The starting design is a 69-residue minibinder that lays two helices against the target, a bacterial protein annotated as containing an extradiol ring-cleavage dioxygenase LigAB LigA subunit domain.

Target sequence: MSSYALEKAMWTVGTSPEEAQKFRQSPVTYAEQFNLDADEKVSLATLAVGDMARRGASTLLLLMGFMAVHGPGGMGEYLQRMNKK

Starting design: SKKEELREVKEFAEEIRENKEDYLEAMKREYGEELPDEIFEVIRKGFEELDRRLQSEIRELEEALEEED

On the binder's first helix, E5 and V9 rest against target Y4, while F12, E15, I16 and N19 gather around target W11, and Y23 meets target M64. From the second helix, I43, F47 and L50 cover the hydrophobic target residues L60, L61 and M64, and R53 forms a salt bridge with target E7. All structures and binding effects described here come from computation, not experiment. Each design is compared with the baseline, the best design up to that point.

## Design 1: position 47

The first substitution is F to V at position 47, where the binder's ring packs against target W11, L60 and M64. It is predicted to weaken binding, and the complex cannot be modelled reliably. Valine is probably too short to span these three residues.

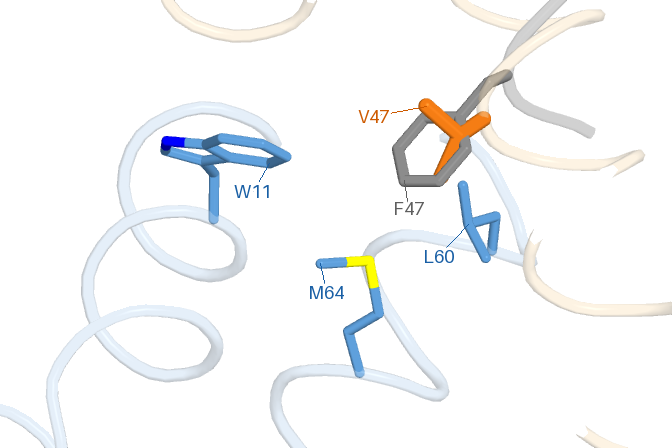
F to V at binder position 47 near target W11, L60 and M64, with the old side chain gray, the new one orange and target residues blue. Throughout, dashed lines are the polar contacts of just the one model drawn; the text counts only contacts that most of the models share.

## Design 2: position 50

L to K at position 50 replaces a side chain that lies against target L61. The result is a poorer predicted binder, with no dependable placement on the target. A likely cause is the cost of bringing a charge onto a hydrophobic surface.

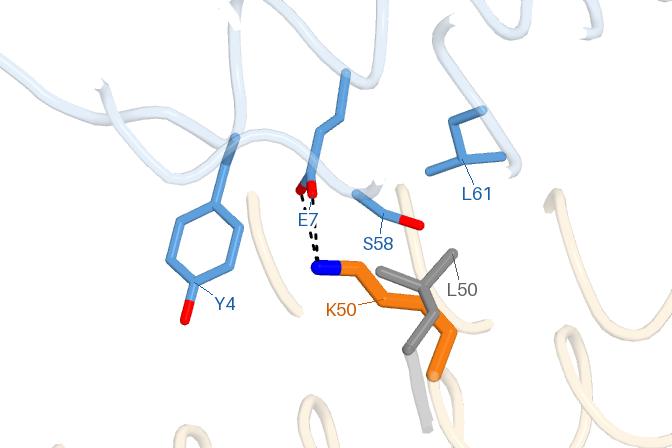
L to K at binder position 50, with target Y4, E7, S58 and L61.

## Design 3: positions 15 and 47

This design combines E to N at position 15 with F to W at position 47. Binder E15 hydrogen-bonds to and packs against target W11, and binder F47 touches target W11, L60 and M64. The pair is predicted to be harmful and leaves the binding mode uncertain. The lost charge or the bulkier ring could be responsible, but their effects cannot be separated.

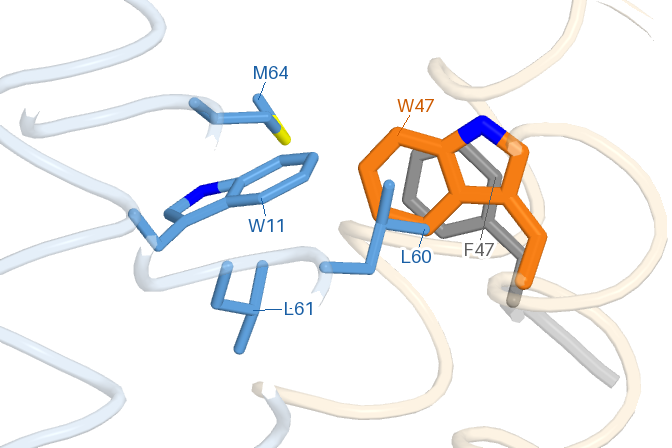
F to W at binder position 47, with target W11, L60, L61 and M64.

## Design 4: position 15

E to I at position 15 exchanges the carboxylate that hydrogen-bonds to target W11 for a branched hydrocarbon. Binding is predicted to weaken, and no reliable arrangement emerges. Isoleucine cannot accept a hydrogen bond from the indole NH, which may explain the loss.

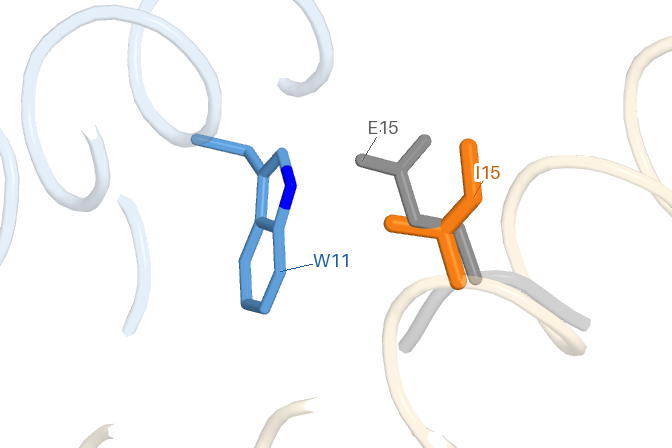
E to I at binder position 15, beside target W11.

## Design 5: position 15

The same partner of target W11 changes again, with E to L at position 15. This design is a poorer predicted binder whose position on the target is unresolved. Leucine lacks isoleucine's β-branch and suits helices well, so missing polarity is a likelier shared cause than branching.

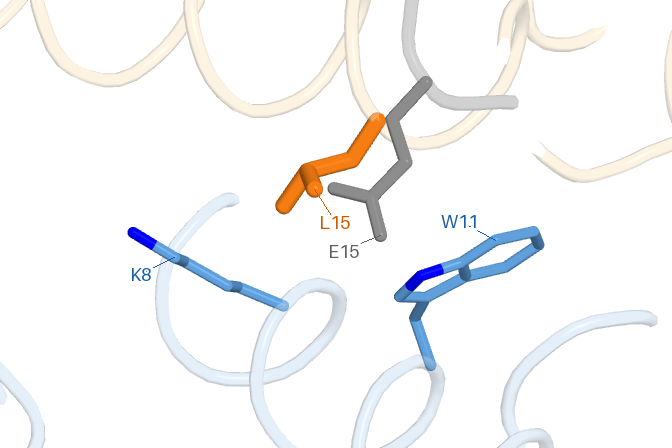
E to L at binder position 15, with target K8 and W11.

## Design 6: positions 43 and 47

I to Y at position 43 accompanies F to Y at position 47. Both original residues touch target L60, and binder F47 also reaches target W11 and M64. Together the substitutions are predicted to weaken binding severely, and the model gives no trustworthy complex. Added bulk and hydroxyl groups may fit this nonpolar patch badly, though neither substitution can be singled out.

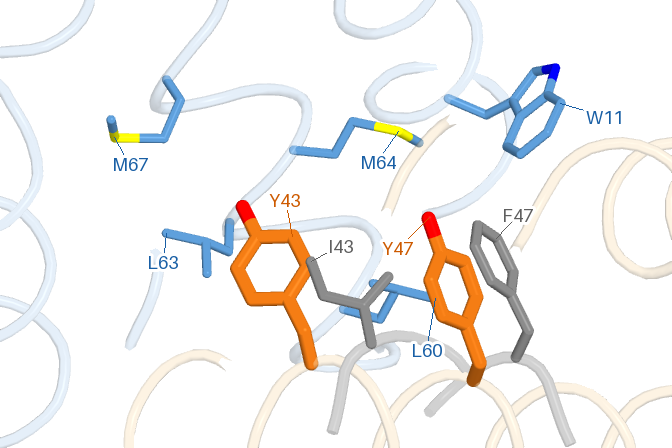
I to Y at binder position 43 and F to Y at 47, with target W11, L60, L63, M64 and M67.

## Design 7: positions 31 and 47

Here the substitutions are Y to F at position 31, which only grazes target P72, and F to H at position 47, which contacts target W11, L60 and M64. The combination is predicted to be harmful. Binder F31 packs against target M67 and P72, but binder H47 retains only target L60. The smaller, more polar ring plausibly loses more than F31 adds, although neither is tested alone.

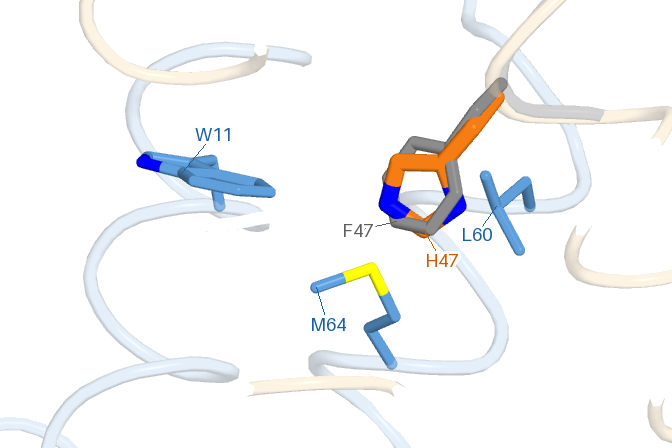
F to H at binder position 47, with target W11, L60 and M64.

## Design 8: position 5

E to K at position 5 reverses the charge of a residue resting on target Y4. The substitution is predicted to be harmless, and the baseline stands. Binder K5 keeps the contact, which suggests that charge matters little here. Elsewhere, binder E15 gains a salt bridge to target K8, without evident benefit.

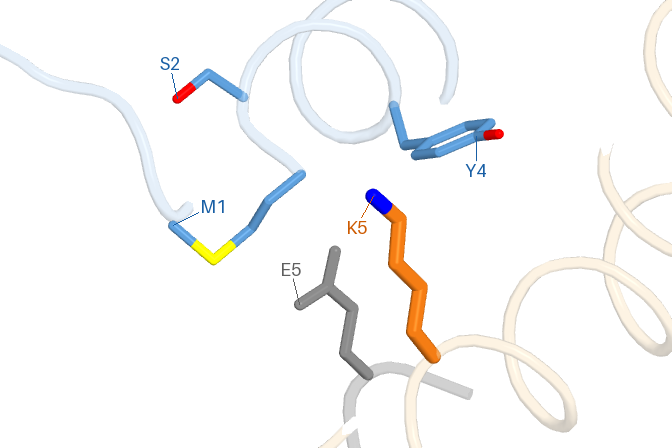
E to K at binder position 5, with target M1, S2 and Y4.

## Design 9: position 12

F to Y at position 12 adds a hydroxyl to the ring that packs against target E7, K8, W11 and L61. This is predicted to weaken binding. Binder Y12 hydrogen-bonds to target E7 and touches target Y4, E7 and L61, but leaves target K8 and W11. The new bond apparently does not repay the lost packing.

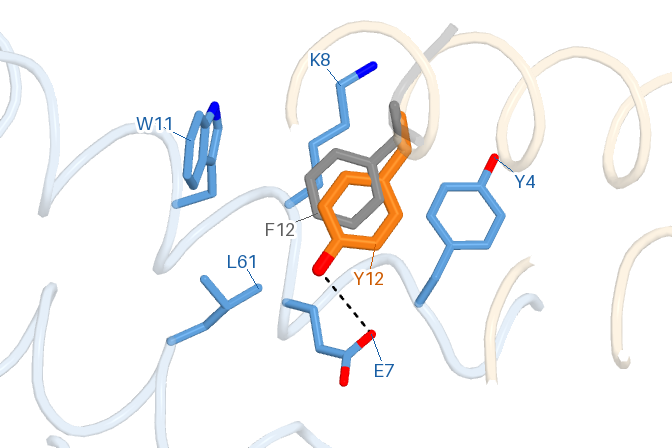
F to Y at binder position 12, with target Y4, E7, K8, W11 and L61.

## Design 10: position 5

With E to V at position 5, a neighbour of target Y4 becomes small and nonpolar. Predicted binding is essentially unchanged, so the substitution is not kept. Binder V5 still touches target Y4, a contact that acidic, basic and hydrophobic side chains all seem able to supply.

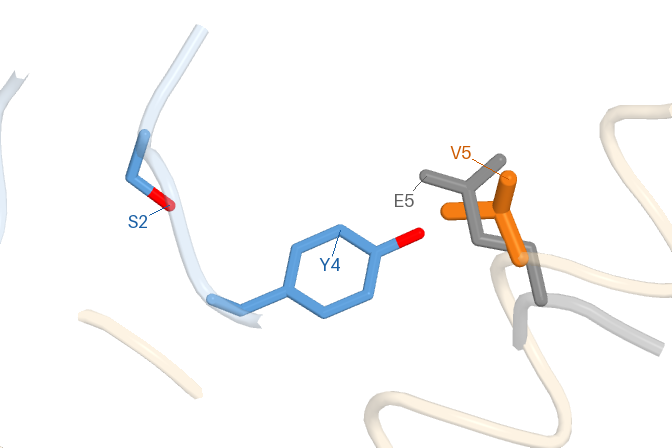
E to V at binder position 5, with target S2 and Y4.

## Design 11: position 9

V to M at position 9 lengthens another side chain that leans on target Y4. The design is neither a better nor a poorer predicted binder, and the baseline remains. Binder M9 preserves the packing and adds a hydrogen bond to target Y4 involving the backbone, which seems to contribute little.

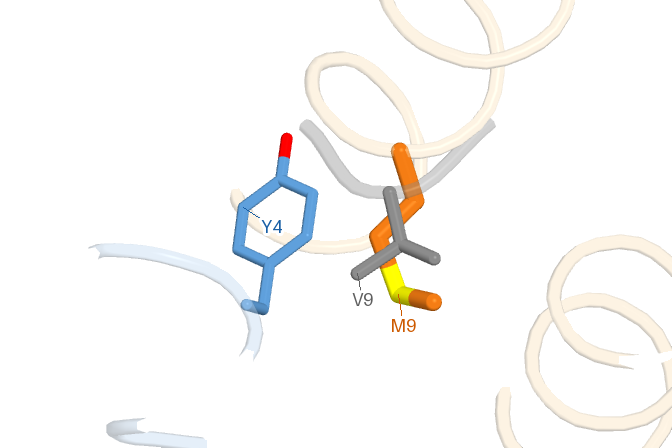
V to M at binder position 9, beside target Y4.

## Design 12: position 50

L to I at position 50 reshapes the side chain that contacts target L61. It is predicted to strengthen binding greatly, and this design becomes the baseline. Binder I50 packs against both L61 and the loop residue S58 of the target. Binder E57 also gains a hydrogen bond to target S2, while binder F12 loses touch with target L61. Isoleucine stays hydrophobic, unlike lysine, and its branch near the backbone may seat the helix more favorably.

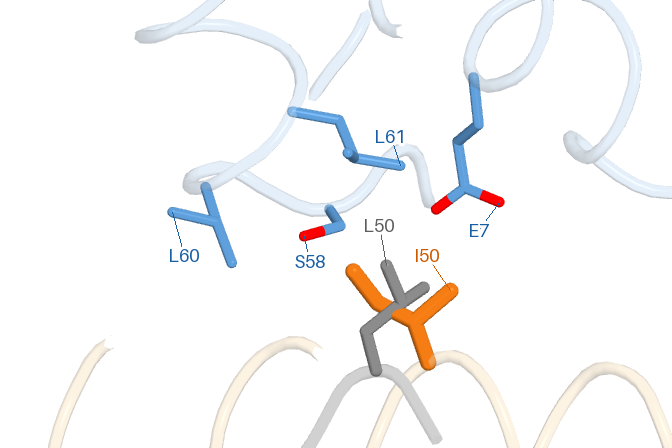
L to I at binder position 50, with target E7, S58, L60 and L61.

## Design 13: position 25

E to R at position 25 alters a first-helix residue with no persistent target contact. The substitution is predicted to be neutral and is not carried forward. Binder R25 also stays clear of the target, which probably explains why reversing the charge matters so little.

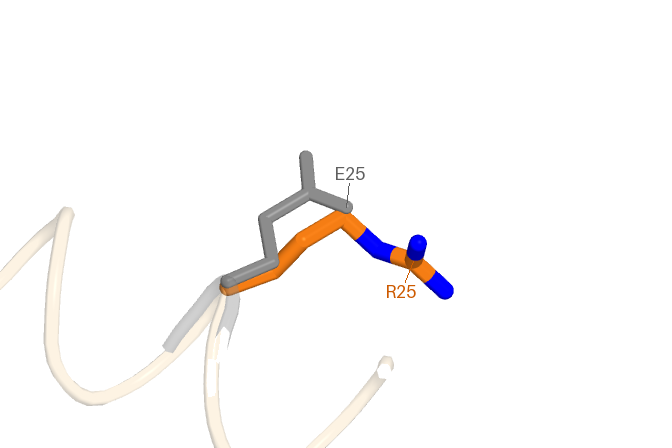
E to R at binder position 25, with no target residue near enough to show.

## Design 14: position 8

E to D at position 8 shortens a side chain that packs on target Y4 and hydrogen-bonds to target Y4 and N35. This gives a better predicted binder and the next baseline. Binder D8 keeps both interactions with target Y4 and trades the bond to target N35 for a salt bridge with target K8. The shorter reach seems to position the carboxylate well for that lysine.

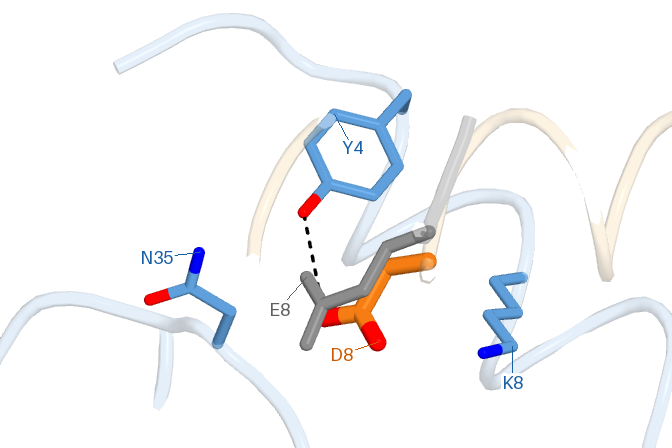
E to D at binder position 8, with target Y4, K8 and N35.

## Design 15: positions 15 and 38

E to D at position 15 is paired with E to A at position 38. In the current baseline, binder E15 only brushes target W11 and T12, and binder E38 has no lasting target contact. The pair is predicted to be helpful, and both substitutions enter the baseline. Binder D15 hydrogen-bonds to target W11, binder A38 remains off the interface, and binder Y23 loses a contact with target T15. The restored hydrogen bond is a plausible explanation, but no design separates the two substitutions.

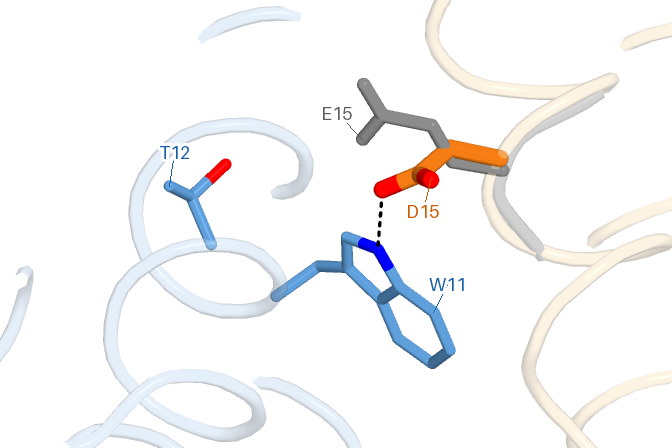
E to D at binder position 15, with target W11 and T12.

## Design 16: position 15

D to Y at position 15 puts an aromatic ring in place of the hydrogen-bond partner of target W11. Binding is predicted to weaken sharply. Binder Y15 packs against target K8 and makes no bond to target W11. Together with the isoleucine and leucine results, this suggests that packing cannot replace a well-placed carboxylate here.

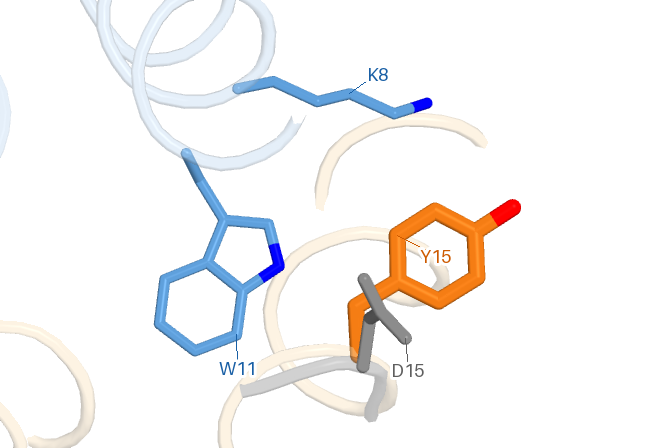
D to Y at binder position 15, with target K8 and W11.

## Design 17: position 12

F to E at position 12 replaces the ring lying against target E7, K8 and W11. The design is a much poorer predicted binder and has no well-defined docking. Glutamate probably forfeits the aromatic packing while bringing a like charge close to target E7.

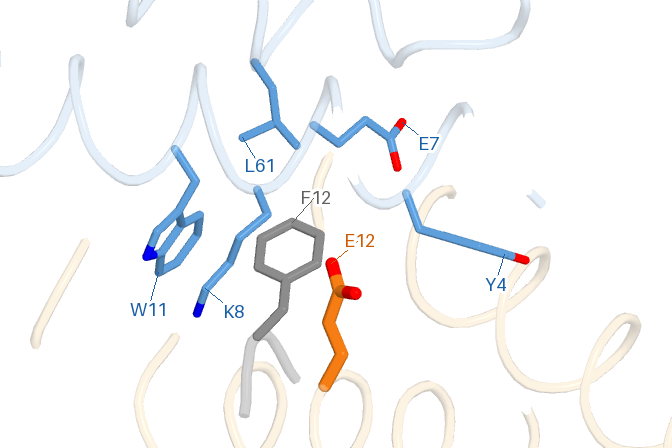
F to E at binder position 12, with target Y4, E7, K8, W11 and L61.

## The final design and the target's preferences

Design 15 is the best overall, carrying E to D at positions 8 and 15, E to A at position 38 and L to I at position 50. It is a far better predicted binder than the starting design, with a confidently modelled interface.

Final design: SKKEELRDVKEFAEDIRENKEDYLEAMKREYGEELPDAIFEVIRKGFEEIDRRLQSEIRELEEALEEED

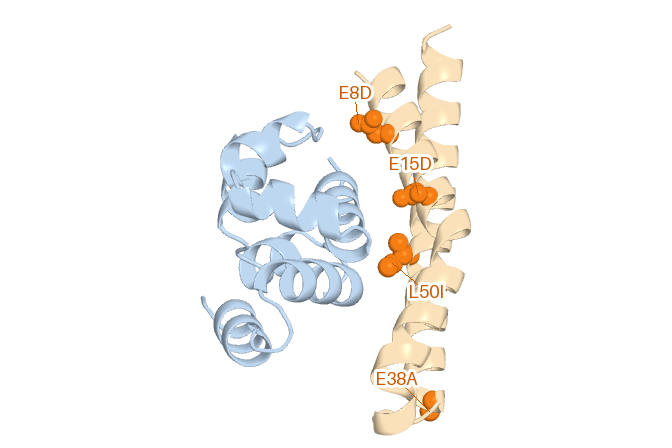
The whole final complex, with the target pale blue, the binder pale orange and side chains that differ from the start as orange spheres.

The predictions favor a closely fitted hydrophobic core over target W11, L60, L61 and M64. On the binder, this means phenylalanine at positions 12 and 47 and isoleucine at position 50, supported by I16, Y23 and I43. Around that core, they favor short acidic side chains, with binder D8 engaging target Y4 and K8, and binder D15 bonding to target W11. Binder E11 and R53 add salt bridges to target K8 and E7, respectively, and binder E57 bonds to target S2, though none of these three is varied. Binder positions 5, 9 and 25 tolerate the replacements tried.

The predictions disfavor charge at binder positions 12 and 50, a hydroxyl on the ring at 12, and hydrophobic or aromatic residues at 15. Every design that replaces binder F47 is also predicted to bind less well, although only valine is tested alone.